Fitting a Helical Minibinder to an Rrf2 Family Regulator

The site on this target, an Rrf2 family transcriptional regulator from Gammaproteobacteria bacterium RBG_16_57_12, mixes aliphatic and aromatic side chains with a few positive charges. A binder must cover the nonpolar surface without stranding polar groups away from water. All structures and outcomes here are computed predictions, untested by experiment.

Target sequence: MISQTGKHALHVLGYLAENPDKCISGQDIAKAIDVPANYLGKILNQLAKHGFVDSRKGWGGGFTIMESAMHRPISEVLDMIQGPTATQKKECAFGLGECNDDQPCPLHVFYKPVRALYEDMLKNVTIGQLSLKRK

Starting design, a 93-residue minibinder: SDDDDDANDSPETKAKIKPIMKLMRKILRKMRKAVKVWKKTSARDRFLFMLYIMELMEELMKMIAKVDSKRLEREVAKFADQVQELVDAMKAQ

Predicted starting complex, target first:
Amino acid sequence: MISQTGKHALHVLGYLAENPDKCISGQDIAKAIDVPANYLGKILNQLAKHGFVDSRKGWGGGFTIMESAMHRPISEVLDMIQGPTATQKKECAFGLGECNDDQPCPLHVFYKPVRALYEDMLKNVTIGQLSLKRK
Amino acid sequence: SDDDDDANDSPETKAKIKPIMKLMRKILRKMRKAVKVWKKTSARDRFLFMLYIMELMEELMKMIAKVDSKRLEREVAKFADQVQELVDAMKAQ
């Protein structure tokens, strides 16, 4: 599942992908996507550390999406933010025992095909495709 | 057979089943609409739709977990079959 932090990271990148040539301050990004600025600052620093955005310090500084990041799958962002979500142990999120294909719980049966399609999208949808502007 | 299962459920259980059934129908309605336009739907909007459906299904799973009913078990099985068909239809496009 995508965490709140993961959702915000994808929202940030979608916003920056909309204007790939612009350097936008962390404060302006926080206003645009409606999240607390200090919380967003932690996300932006992780994105910069891992090569998704370029960070410029000082007056007039901010963040620009890396061109190389535009072509990377969104799963790479989520793995960096949330840890190995794609490789996480398959425990039932609702405490109903271990989820597995051999003895699936009744709740797993309808959720599994939707999760599988979603996980495939995580590997195939690129950061650039999250742009808020439709093409 | 449905009457027998209803007779076994307490009034409290029946009251809990109603909103579960409503949410299952809502999910199927949303997915059927999405299938109709899926080929023309952008990768971004497909992803956002799947995220939305997964959030609804997480809520559904929490609601089902609180109910012990043979009727609900059968309805969940029917729901699961219909979800699989719709996912297959999306993947075919």

The binder's second helix supplies most of the contacts, supported by the third. Each step alters the current lead, the best design so far, and is compared with it.

Step 1 makes the changes L51->V and M57->I in the second helix. Binder L51 rests against target I2, and M57 against target F110, Y111 and V114. The binder is predicted to gain affinity, and this variant becomes the current lead. V51 only grazes the target, while I57 keeps methionine's partners. A less flexible side chain may cover that patch at lower entropic cost, but neither change is tested alone.

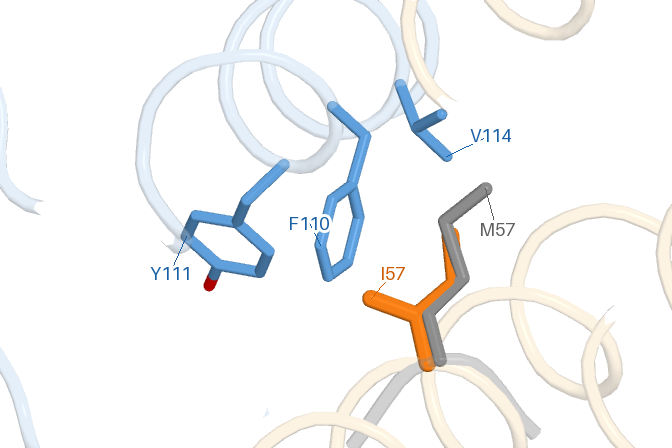
M57->I beside target F110, Y111 and V114, with the old side chain gray, the new one orange and target residues blue. Here and below, any dashes link polar atoms that lie close in one sampled model; some don't hold up in repeat predictions, and the text doesn't count them.

Step 2 combines F47->I and I53->K. Binder F47 lies among target I2, L10, I74 and L122, whereas I53 merely brushes V114. The pair is predicted to lower affinity sharply and is discarded. I47 retains target I74 and meets M121 and V125 instead of the others, K53 makes no lasting contact, and binder R44 loses its hydrogen bond to the backbone of target L130. Poorer filling of the pocket is plausible, though the lysine may contribute.

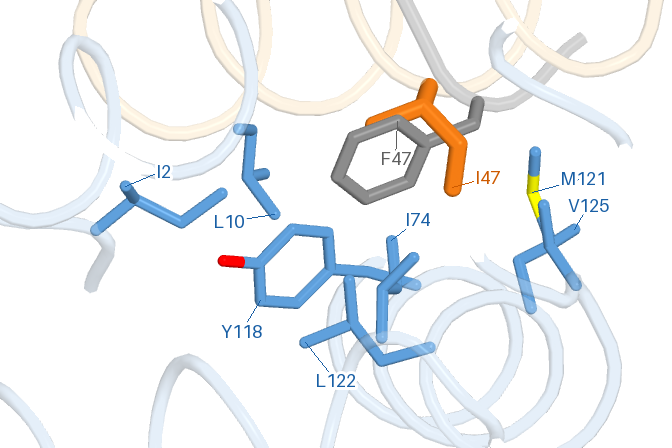
F47->I with target I2, L10, I74, Y118, M121, L122 and V125.

Step 3 makes F79->V in the third helix, where the binder's ring leans on target F110. Predicted binding is on par with that of the current lead, which stays. Valine still touches F110, as binder M24 and I27 now do, while M61 loses that contact. Neighbors apparently compensate for the smaller side chain.

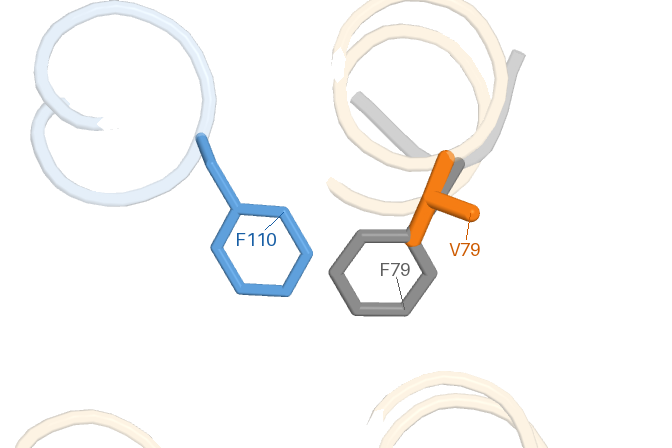
F79->V beside target F110.

Step 4 tries F47->A, replacing the ring that contacts target I2, L10, I74 and L122. The binder is expected to lose much affinity, so the change is dropped. Alanine scarcely reaches target I74, M121 and V125, and binder W38 and M50 lose contact with target M121 and V114, respectively. An underfilled pocket seems to loosen the surrounding interface too.

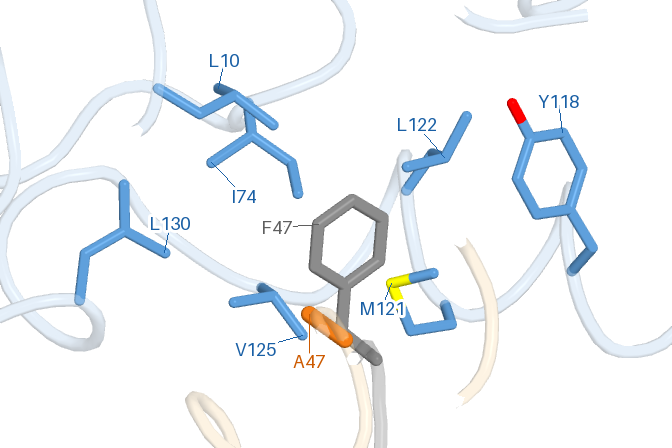
F47->A with target L10, I74, Y118, M121, L122, V125 and L130.

Step 5 pairs R44->P with M54->L. Binder R44 hydrogen-bonds to the backbone of target L130 and lies against L130 and L132, while M54 touches target M1, Y111, V114, R115 and Y118. The variant is classed as strongly affinity-lowering in the prediction and is set aside. L54 keeps all those partners, but P44 touches only L130, without the hydrogen bond. Proline may also disturb the helix, although either change could be responsible.

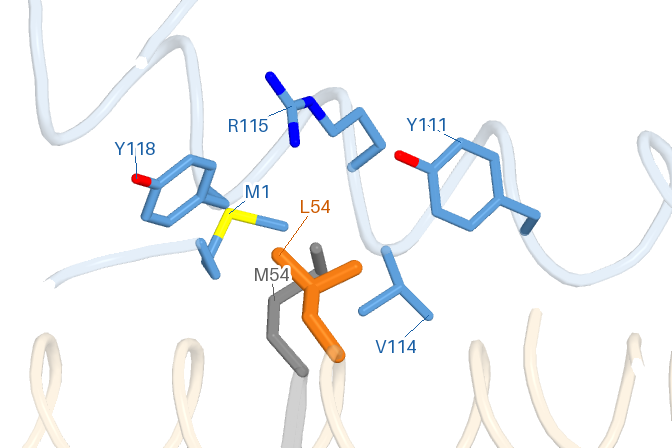
M54->L among target M1, Y111, V114, R115 and Y118.

Step 6 makes F47->G, removing the side chain held by target I2, L10, I74 and L122. Modelled binding is far worse than that of the current lead, which is retained. Glycine barely approaches target M121, and binder W38 and M50 lose the same contacts as with alanine. The likely cause is again an empty pocket, perhaps compounded by glycine's poor helix propensity.

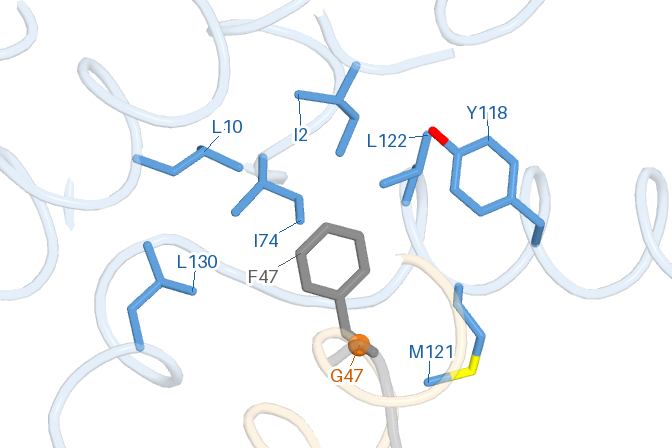
F47->G with target I2, L10, I74, Y118, M121, L122 and L130.

Step 7 introduces L48->W at a second-helix position with no consistent target contact. The binder is predicted to gain affinity, and the variant becomes the current lead. Tryptophan reaches target K7, L10 and H11. Its broad ring probably buries surface that leucine could not reach, suiting a patch made of a leucine, a histidine ring and the hydrocarbon stem of a lysine.

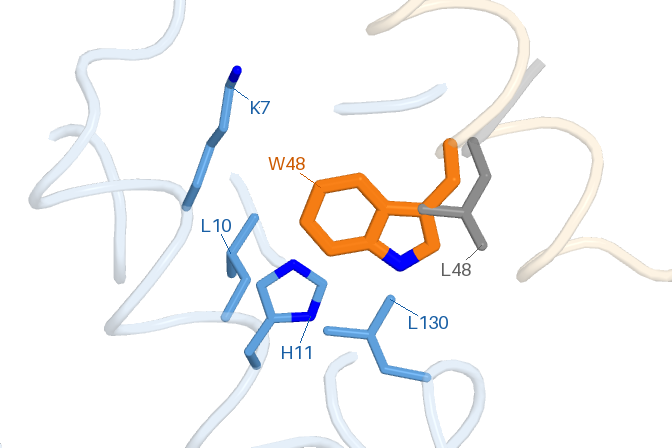
L48->W with target K7, L10, H11 and L130.

Step 8 makes R46->K, where the binder's arginine only skims target M121. The change is predicted to preserve affinity and is not adopted. Lysine skims the same residue and keeps the charge, suggesting that arginine's guanidinium group does no special work here.

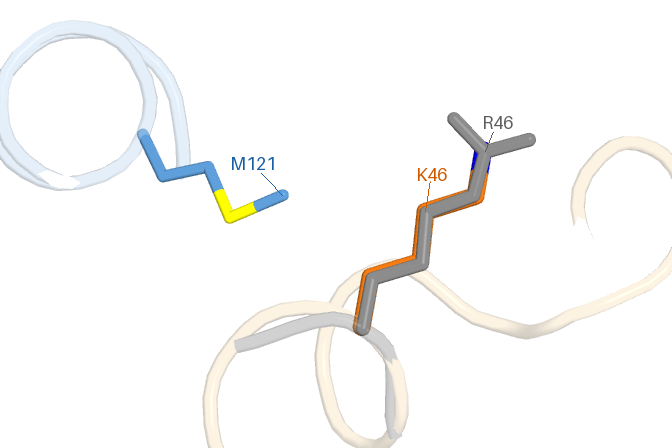
R46->K near target M121.

Step 9 combines E55->Q and A65->G. Binder E55 forms a salt bridge with target K7, and A65 lightly touches target F94. Predicted binding matches that of the current lead, which stands. Q55 only brushes target M1 and K7, G65 has no steady partner, and binder V51 settles against target I2. The salt bridge may be worth little because water competes for both charges.

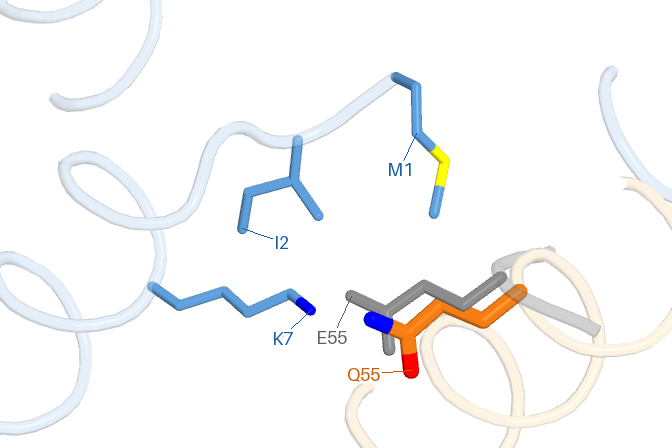
E55->Q near target M1, I2 and K7.

Step 10 makes F47->L and E58->K. In the current lead, binder F47 contacts target I2, L10, I74, Y118, M121 and L122, and E58 touches target M1. The binder is expected to show about the same affinity, so neither change is kept. L47 holds only target I74, while K58 touches M1 and Y111. The contacts do not explain why leucine is tolerated when the isoleucine variant was not. Side-chain shape, the accompanying changes or the presence of W48 could all matter.

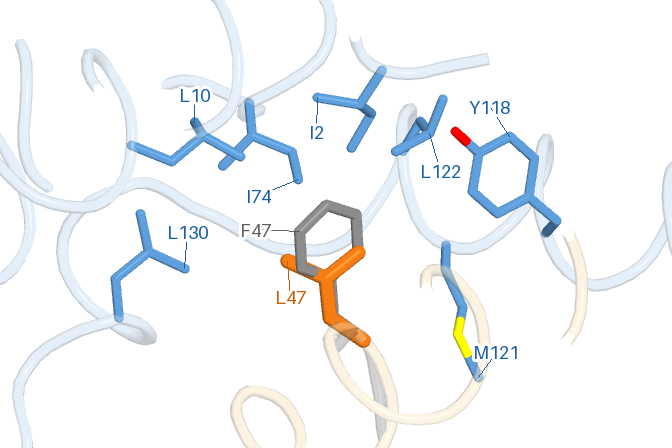
F47->L with target I2, L10, I74, Y118, M121, L122 and L130.

Step 11 tries R44->Q. The binder's arginine lies along target L130, S131 and L132 and hydrogen-bonds to the L130 backbone. The variant is computed to preserve affinity and does not replace the current lead. Glutamine keeps both the hydrogen bond and the packing at L130, so a positive charge appears unnecessary.

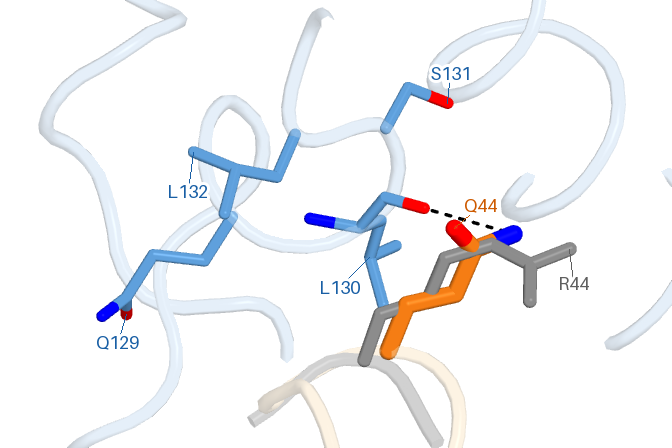
R44->Q beside target Q129, L130, S131 and L132.

Step 12 makes R44->L, replacing the same hydrogen-bond donor beside target L130, S131 and L132. Predicted binding is much worse than that of the current lead, and the change is rejected. Leucine touches L130 but cannot hydrogen-bond through its side chain. One possibility is that its bulk shields the target backbone from water without supplying a polar partner.

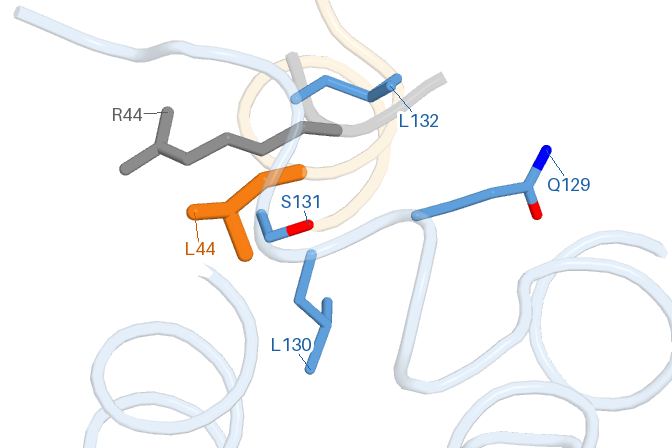
R44->L beside target Q129, L130, S131 and L132.

Step 13 joins I53->V with E55->Q. Binder I53 grazes target V114, and E55 pairs with target K7. The binder is predicted to hold level in affinity, and the current lead stays. V53 still grazes V114, while Q55 makes only slight contact with target M1 and K7. Once more the salt bridge seems dispensable.

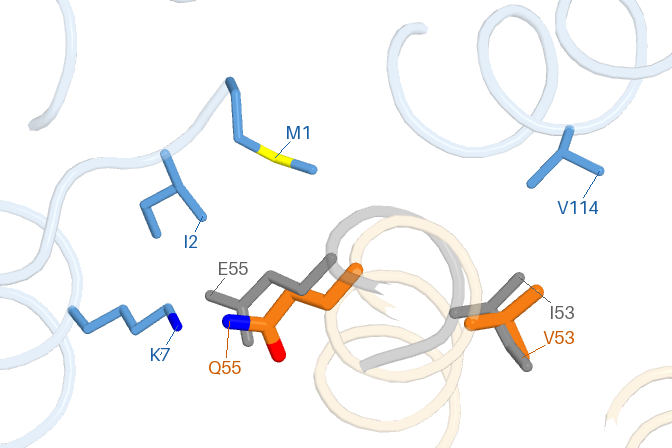
E55->Q and I53->V with target M1, I2, K7 and V114.

Step 14 makes E58->D, shortening a binder side chain that rests on target M1. The change is modelled as affinity-preserving and is not carried forward. Aspartate still reaches M1, so length seems to matter little here.

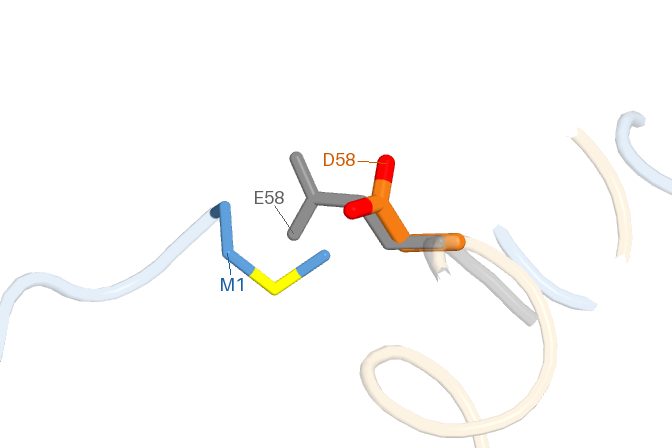
E58->D beside target M1.

Step 15 introduces Q84->E in the third helix, where the binder's glutamine lies against target P113. Predicted binding is comparable to that of the current lead, which remains. Glutamate touches P113 only faintly, and binder E55 picks up target M1. The proline contact probably contributes little.

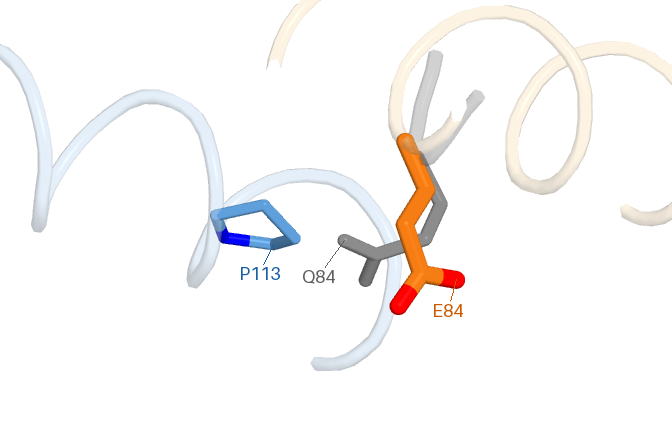
Q84->E near target P113.

Step 16 makes E58->R, reversing the charge of the binder residue next to target M1. The binder is expected to keep similar affinity, and the change is not retained. Arginine also rests on M1, which suggests that this contact is indifferent to charge.

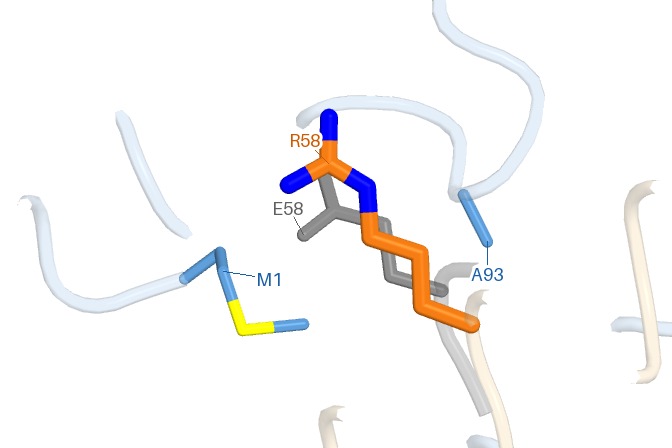
E58->R with target M1 and A93.

Step 17 combines R44->G and E55->R, replacing the binder residues that hydrogen-bond to target L130 and pair with target K7. The variant is predicted to preserve affinity, leaving the current lead in place. G44 hardly touches target Q129 and L130, R55 puts a like charge near K7, and binder V51 and I64 gain contacts with target I2 and F110, respectively. Loss of the hydrogen bond alone therefore seems insufficient to explain the leucine result. Glycine may leave the target backbone open to water, whereas leucine, and perhaps proline, would cover it.

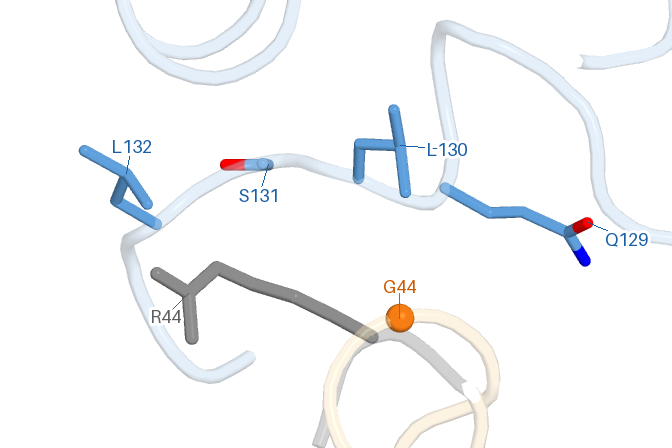
R44->G near target Q129, L130, S131 and L132.

Step 18 makes I64->D, where the binder's isoleucine contacts target L107. Computed binding is on par with that of the current lead, so isoleucine stays. Aspartate has no stable target contact, and binder V76 loses target F110. The position probably lies near enough to the rim for a charge to remain solvated.

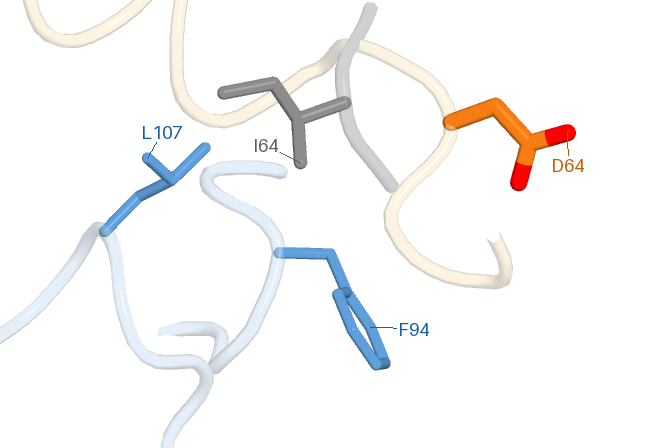
I64->D near target F94 and L107.

Step 19 pairs W48->Y with E58->L. Binder W48 covers target K7, L10 and H11, and E58 touches target M1. The binder is predicted to show roughly equal affinity, and the pair is not adopted. Y48 only brushes target L10, H11 and L130, while L58 meets F94 and binder I64 meets target F110. These new nonpolar contacts may offset the smaller ring, so tyrosine alone cannot be assumed to equal tryptophan.

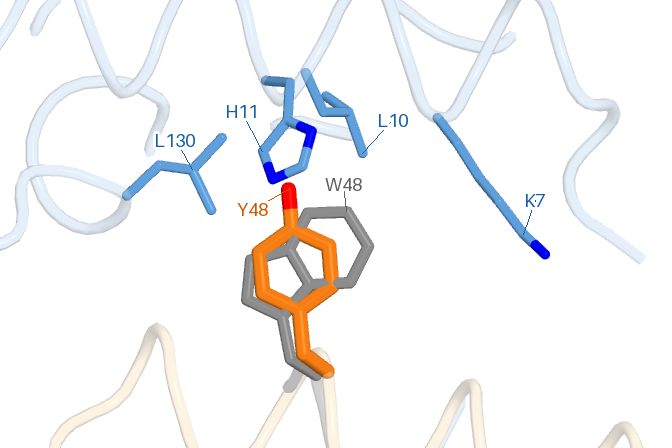
W48->Y with target K7, L10, H11 and L130.

The best design overall comes from step 7. It carries L51->V, M57->I and L48->W and is predicted to bind better than the starting design, with a confidently modelled interface.

Final sequence: SDDDDDANDSPETKAKIKPIMKLMRKILRKMRKAVKVWKKTSARDRFWFMVYIMELIEELMKMIAKVDSKRLEREVAKFADQVQELVDAMKAQ

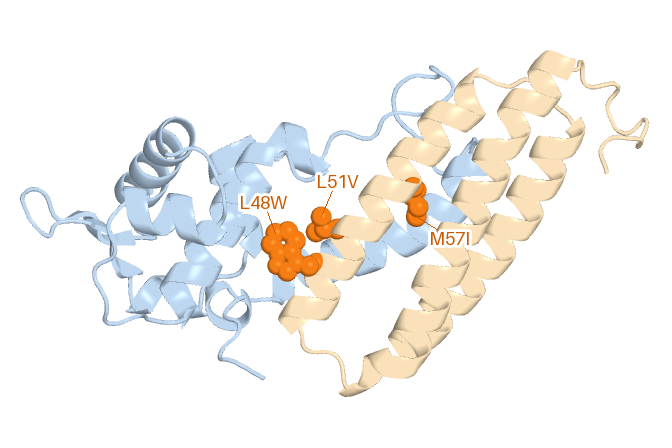
The final complex, with the target pale blue, the binder pale orange and side chains that differ from the start shown as orange spheres.

The predictions favor a large hydrophobic side chain at binder position 47, with phenylalanine making the fullest contact with the pocket around target I2, L10, I74 and L122. Beside it, they favor tryptophan at 48 to cover target K7, L10 and H11. Binder M50, M54, I57 and M61 continue the nonpolar stripe along the target helix from L107 to M121, backed by the third helix, though their individual contributions are untested. V51 and I57 are favored as a pair.

At binder position 44, arginine or glutamine suits the backbone of target L130, and glycine is tolerated in the one combination tried. Positions 46, 55, 58, 64, 79 and 84 accept the substitutions tested with no clear predicted gain. The predictions argue against alanine or glycine at 47 and leucine at 44, and against the pairs F47->I with I53->K and R44->P with M54->L.